Sequential mutation of a nanobody designed against the MSP domain of yeast Scs2

Target, the MSP domain of Saccharomyces cerevisiae Scs2: AVEISPDVLVYKSPLTEQSTEYASISNNSDQTIAFKVKTTAPKFYCVRPNAAVVAPGETIQVQVIFLGLTEEPAADFKCRDKFLVITLPSPYDLNGKAVADVWSDLEAEFKQQAISKKIKVKYL

Starting binder, a 117-residue nanobody: QWQLVESGGGLVQAGGSLRLSCTASGFTGIPFLMGWYRQTAGNEREWVAFITSELRTFYADSVKGRFTISRDNAKNTVYLQMNSLKPEDTAVYYCAADNMDEDDPSWGQGTPVTVSS

Computed backbone of the complex, before any changes:
């Protein structure tokens, strides 16, 4: 099975400074997968890598870099940013191509085997 | 519709302890975040402690070392052990739970805690 964690990325004050949290994708299947990461708030984050393959039995860490706000939000501000991690089987050699270049082909063939997980964001 | 039921509040002398609990019901799945806020009259609600579904914990500076948050995912219940209580901890304590299908947390009705000197 493919496991994606965490359910929520938590960024602590001061929210005007850059800080990094991590997501984890574990491929516990016997097949190579590809993933990509989407967000509702791309202006506020840098995601590294935002797409890659994960070999069977491997775990990849994804840096989710919060870039910082221009000013500290009100104490009761509710962050509504979200991330979506989508995985597809990727059983073929990419022959030097990026995951982004082959993603639509993988979707066309493997969409019924897609696994996705929503990740929420909390500011403290 | 989520329903959150708090218990464990009351009156306690400074230096004493209380244990709050809150059970979430009427929903599907496990809340990705549960926690506690508190509010005094005339002031904004402030966060106290949070715990994720993976059991990561977060504490406000004012309660670190005195309060411990925990949760039982099988029962969708969160607990707040409050030790070394101070009069400044007097507040109404609210349980909150967040689930993936909703943008806003669900809130309990609140449980009053009074710490006398």
């Amino acid at each position: 099975a493919v496991e994606i964690s965490p359910d929520v990325l938590v960024y602590k004050s001061p929210l005007t400074e850059q800080s990094t949290e991590y997501a984890s994708i574990s491929n516990n299947s016997d097949q190579t997968i590809a993933f990509k990461v989407k967000t509702t708030a791309p202006k506020f984050y840098c995601v590294r890598p935002n797409a890659a393959v994960v070999a069977p039995g491997e775990t990849i860490q994804v840096q989710v870099i919060f870039l910082g706000l221009t000013e500290e939000p009100a104490a009761d501000f509710k962050c509504r940013d979200k991330f979506l991690v989508i995985t597809l089987p990727s059983p073929y050699d990419l022959n030097g191509k990026a995951v982004a270049d082959v993603w639509s082909d993988l979707e066309a063939e493997f969409k019924q085997q897609a696994i996705s997980k929503k990740i929420k964001v909390k500011y403290l | 519709q989520w329903q959150l039921v708090e218990s464990g509040g009351g009156l306690v002398q400074a230096g004493g302890s209380l244990r709050l609990s809150c059970t979430a019901s009427g929903f599907t799945g496990i809340p990705f975040l549960m926690g506690w806020y508190r509010q005094t009259a005339g002031n904004e609600r402030e966060w106290v402690a949070f715990i994720t579904s993976e059991l990561r914990t977060f504490y406000a500076d004012s309660v670190k070392g005195r309060f411990t948050i925990s949760r039982d995912n099988a029962k969708n219940t969160v607990y707040l052990q409050m030790n070394s209580l101070k009069p400044e901890d007097t507040a109404v304590y609210y349980c909150a739970a967040d689930n993936m299908d909703e943008d806003d947390p669900s809130w309990g009705q609140g449980t009053p805690v009074t710490v006398s000197s």

The site lies mainly on the target's strands, which present nonpolar Val8, Val10 and Leu124, acidic Glu21 and several lysines, including Lys82, Lys120 and Lys122. Target loops add Pro6, Asp7, Lys78 and Arg80. Residues are numbered sequentially along each chain, without an antibody scheme. All structures and binding effects come from computer modelling, and none has been measured.

In step 1, the predicted interaction between the target and the P31L+P105E variant benefits. In CDR3, Pro105 only grazes target Lys78, whereas Glu105 rests against it and forms a salt bridge with target Lys122. Position 31 in CDR1 makes no lasting contact as either proline or leucine. The new charge pair is a plausible cause, although the mutations are not tested separately. This variant becomes the current lead.

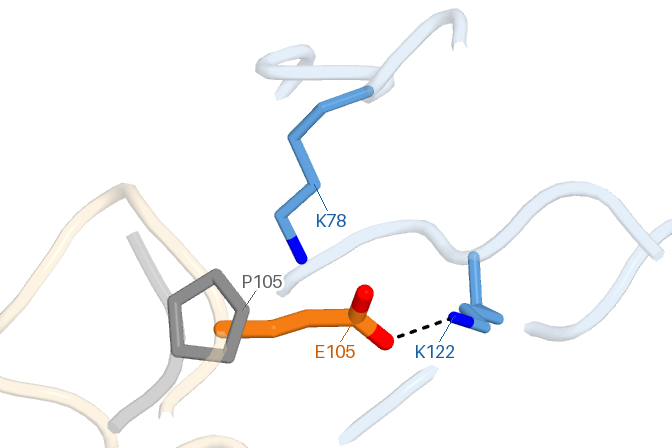
P105E near target Lys78 and Lys122, with the old side chain in gray, the new one in orange and target residues in blue. These views use one predicted model apiece and draw its polar contacts as dashes; the text follows the consensus of the predictions, so the two can differ.

Step 2 gives mutant E54Y+F58I; predicted target binding is greatly diminished. In the lead's CDR2, Glu54 touches target Pro6 and hydrogen-bonds to the backbone of target Asp7, while Phe58 covers target Val10 and Leu124. The variant cannot be placed reliably on the target, so its contacts offer no explanation. Neither mutation is kept.

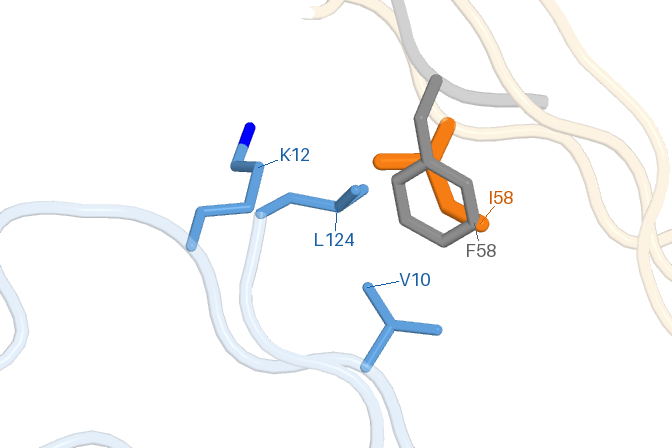
F58I with target Val10, Lys12 and Leu124.

In step 3, F32Y+D103Y likely disfavors complex formation to a large degree. In CDR1, Tyr32 keeps the phenylalanine's contacts with target Asp7 and Lys120 but leaves Val8. In CDR3, Tyr103 lies along target Lys78, Arg80 and Lys82, replacing the aspartate's salt bridge to Lys82 with a hydrogen bond. Added surface may be a poor substitute for charge in so basic a patch. The lead stands.

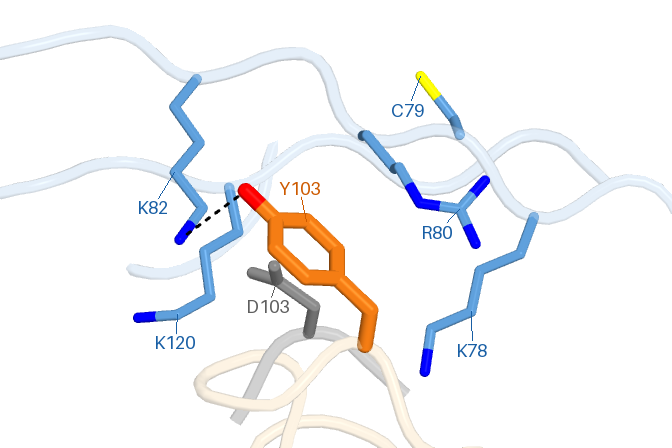
D103Y among target Lys78, Arg80, Lys82 and Lys120.

When F32N+F58Y is put into the binder in step 4, predicted affinity roughly holds. Tyr58 covers target Val10 and Leu124 as phenylalanine does. The smaller Asn32 touches only target Asp7, but binder Leu33 takes up the contact with target Val8, which may compensate. With no clear gain, the pair is not carried forward.

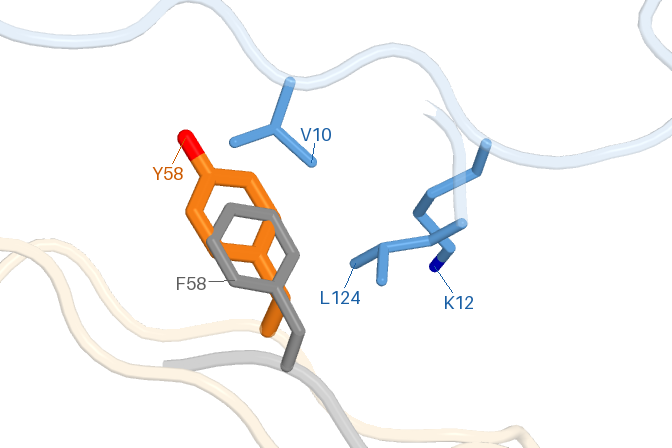
F58Y beside target Val10, Lys12 and Leu124.

In modelled binding, the S53R+D98E variant of step 5 is improved. In CDR2, Arg53 turns the serine's hydrogen bond with target Asp7 into a salt bridge, though it approaches the like charge of target Lys117. In CDR3, Asp98 pairs only with target Lys78, while the longer Glu98 also reaches Lys122. Either new charge pair could contribute, and both mutations join the current lead.

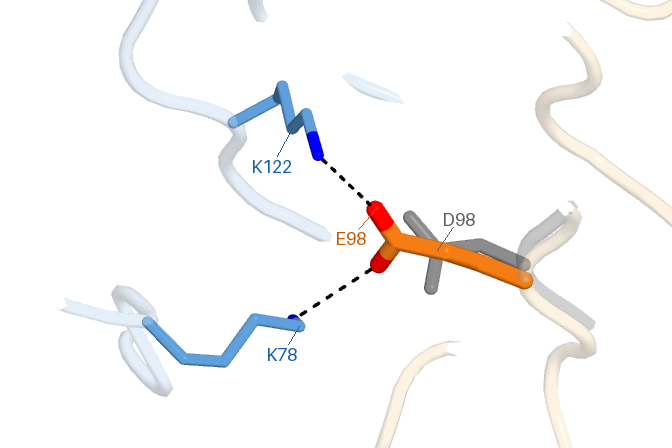
D98E with target Lys78 and Lys122.

In step 6, the computed interaction between the target and the F32S+N99T variant is essentially unaffected. Ser32 retains target Asp7 but gives up Val8 and Lys120, and binder Leu33 again meets the valine. CDR3 position 99 bonds to target Lys120 through its backbone, which threonine supplies as well as asparagine. The lead stays as it is.

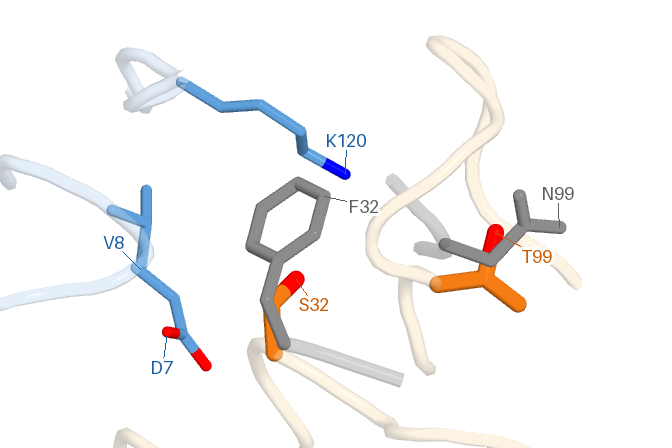
F32S+N99T near target Asp7, Val8 and Lys120.

Step 7 gives mutant F32K+D103Q; predicted target binding is sharply diminished. Lys32 gains a salt bridge to target Asp7 but loses the ring's contacts with Val8 and Lys120. Gln103 only brushes target Lys78 and Arg80, without the backbone hydrogen bonds that Asp103 makes to them or its salt bridge to Lys82. Both mutations make the binder more positive, which probably suits this basic surface badly, and both are dropped.

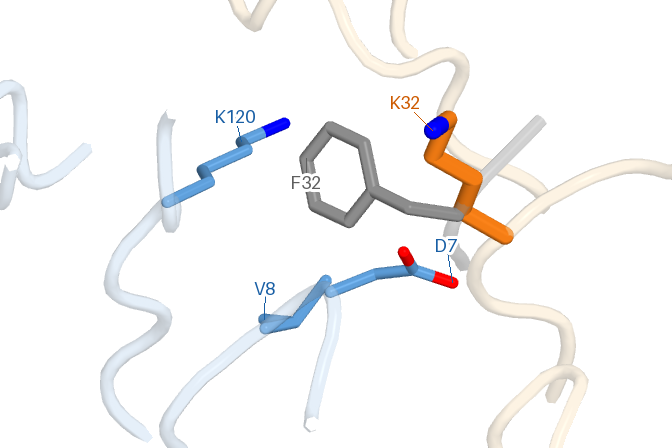
F32K near target Asp7, Val8 and Lys120.

In step 8, E54H+E98Q is expected to disfavor complex formation. His54 scarcely reaches target Asp7, losing the glutamate's hydrogen bond to that backbone and its contact with Pro6. Gln98 offers a hydrogen bond to target Lys78 in place of salt bridges to Lys78 and Lys122. Either loss could matter, and the lead is retained.

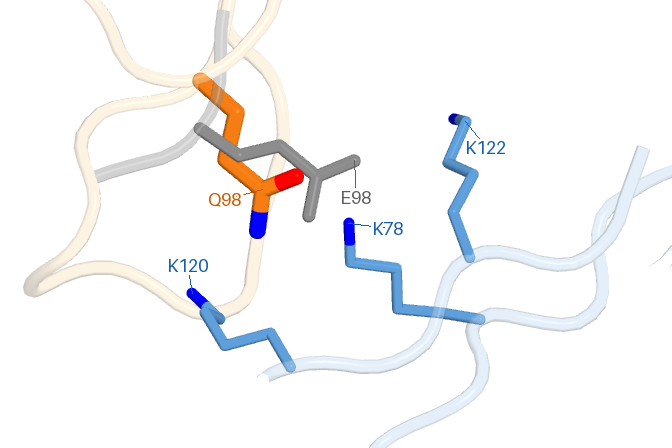
E98Q with target Lys78, Lys120 and Lys122.

When E102Q+D103W enters the binder in step 9, predicted affinity falls steeply. CDR3 position 102 keeps its backbone hydrogen bond to target Lys120. Trp103 leans on target Arg80 and Lys82 but cannot form the aspartate's salt bridge. Together with steps 3 and 7, this suggests that Asp103 matters, although it is never changed alone and a second acid is removed here. The variant is set aside.

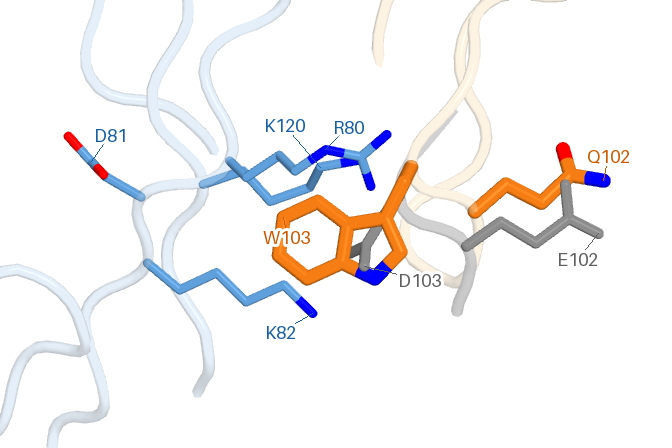
E102Q+D103W near target Arg80, Lys82 and Lys120.

In computed binding, the F58Y+E105Y variant of step 10 is impaired. Tyr58 maintains contact with target Val10 and Leu124. Tyr105 still rests on target Lys78, but its link to Lys122 changes from a salt bridge to a hydrogen bond, and binder framework Tyr37 loses its own bond to that lysine. Since Tyr58 is tolerated in step 4, the lost charge seems the likelier cause. Neither mutation is adopted.

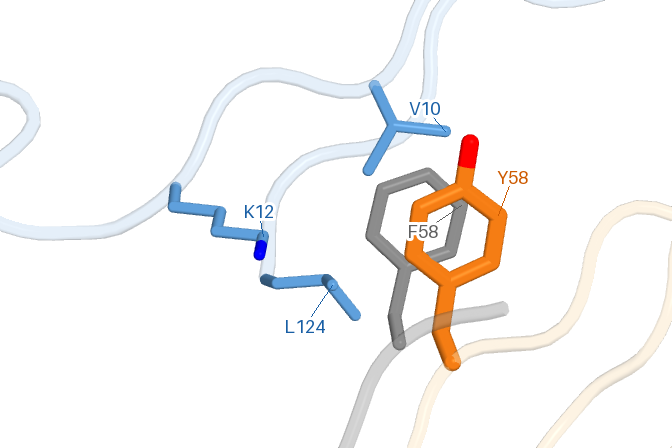
F58Y with target Val10, Lys12 and Leu124.

In step 11, the modelled interaction between the target and the L33Y+M100Y variant suffers. In CDR1, Tyr33 contacts target Lys122 as leucine does. In CDR3, Met100 lies against target Lys118 and Lys120, whereas Tyr100 has only hydrogen bonds to them. A flexible methionine may fit the lysines' hydrocarbon stems better than a rigid ring, though Tyr33 could share the cost. The lead is unchanged.

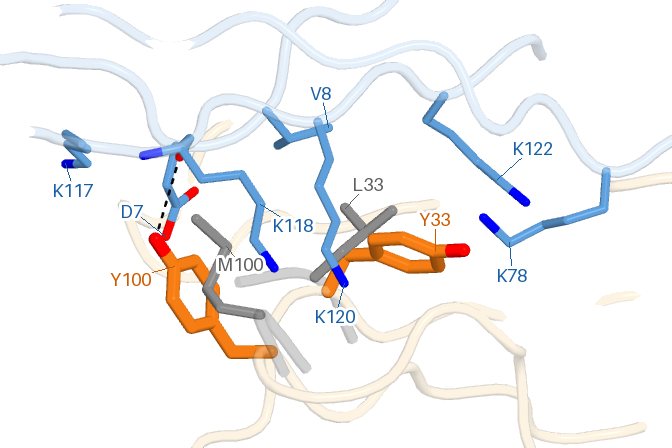
L33Y+M100Y with target residues including Lys118, Lys120 and Lys122.

Step 12 gives mutant F32E+E54R; expected target binding is strongly diminished. Glu32 loses the contact with target Lys120 and places a carboxylate against acidic Asp7 and nonpolar Val8. Arg54 finds no stable partner, giving up the glutamate's hold on target Pro6 and the Asp7 backbone. Both changes are plausibly unfavorable, and the pair is discarded.

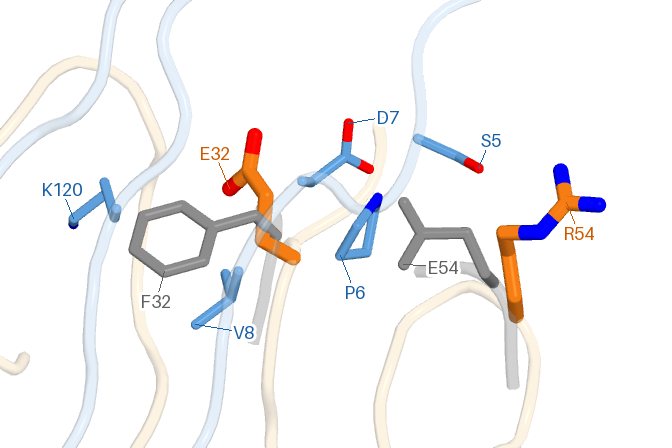
F32E+E54R near target Pro6, Asp7, Val8 and Lys120.

In step 13, F32S+D104E is predicted to favor complex formation. Ser32 again touches only target Asp7, with binder Leu33 covering target Val8. In CDR3, Glu104 preserves the aspartate's salt bridge to target Arg80. Elsewhere, binder Glu98 gains a salt bridge to target Lys120, and binder Phe58 reaches target Lys12. Because F32S also appears in the neutral step 6, the longer acid may help CDR3 settle, but N99T clouds that comparison. Both mutations enter the current lead.

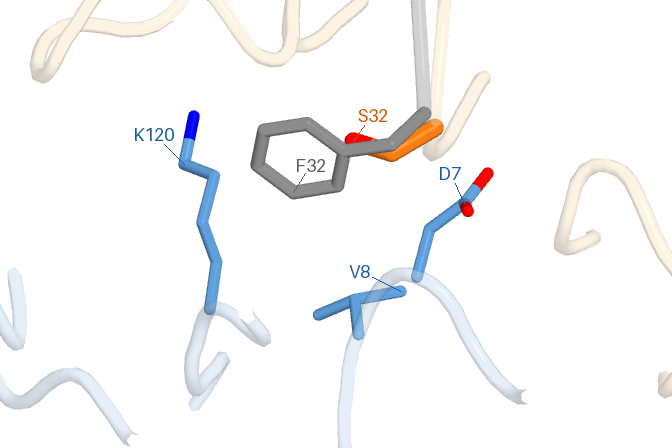
F32S with target Asp7, Val8 and Lys120.

When E54R+F58V is put into the binder in step 14, computed affinity falls sharply. Arg54 touches target Ser5 instead of Pro6 and the Asp7 backbone. Val58 keeps target Lys12 and Leu124 but loses Val10, suggesting that it is too small to span the patch. The lead remains in place.

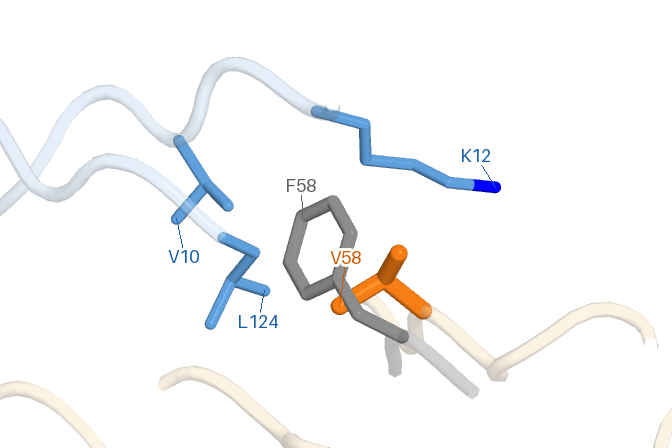
F58V beside target Val10, Lys12 and Leu124.

In predicted binding, the T52Y+F58I variant of step 15 is impaired. In CDR2, Thr52 only skims target Val8, while Tyr52 spreads over Pro6, Val8 and Val10. Ile58, however, retains only target Val10, losing Lys12 and Leu124. Binder Glu54 also lets go of target Pro6 and Asp7, and binder Arg56 of target Glu21, so the new contacts may come at the expense of the rest of the loop. The pair is not kept.

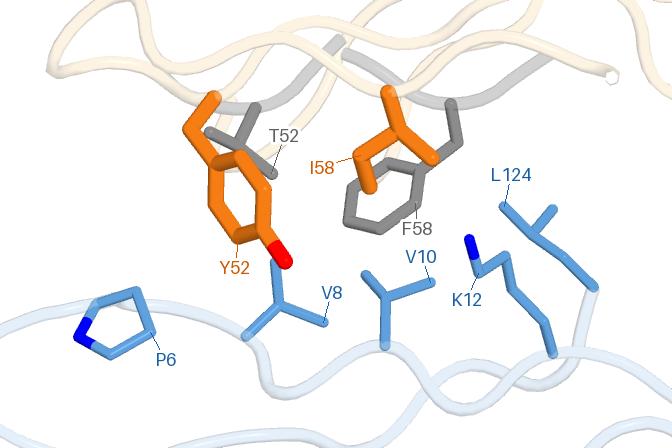
T52Y+F58I near target Pro6, Val8, Val10, Lys12 and Leu124.

The best design overall is the step 13 variant, P31L+F32S+S53R+D98E+D104E+P105E. Its interface is modelled with confidence, and it is predicted to bind far better than the starting nanobody.

Final binder: QWQLVESGGGLVQAGGSLRLSCTASGFTGILSLMGWYRQTAGNEREWVAFITRELRTFYADSVKGRFTISRDNAKNTVYLQMNSLKPEDTAVYYCAAENMDEDEESWGQGTPVTVSS

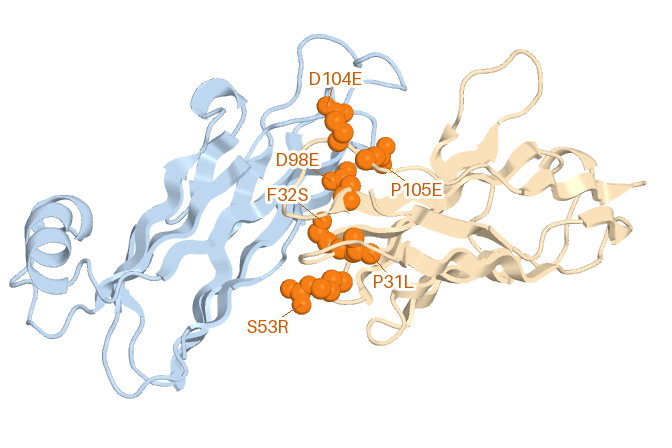
The final complex, with the target in pale blue, the binder in pale orange and side chains that differ from the start as orange spheres.

The predictions favor an acidic CDR3 facing the target's basic residues. Binder Glu98 pairs with target Lys78, Lys120 and Lys122, and binder Asp103, Glu104 and Glu105 pair with target Lys82, Arg80 and Lys122, respectively. Within that loop, flexible Met100 lies against target Lys118 and Lys120, while positions 99 and 102 bond through their backbones. In CDR2, the favored arrangement has an aromatic ring at 58 over target Val10 and Leu124, arginines at 53 and 56 opposite target Asp7 and Glu21, and Glu54 bonded to the Asp7 backbone despite the nearby like charge. Binder position 32 can be small and polar, with Leu33 covering target Val8.

Because the mutations come in pairs, preferences at single positions remain inferences. With that caveat, the predictions argue against neutralizing the binder's acids at 98, 103 or 105, replacing Glu54, shrinking position 58 to a branched aliphatic residue, or putting a charge at 32. Variants with new bulky rings at 32, 33, 52 or 100 also fare worse in the models.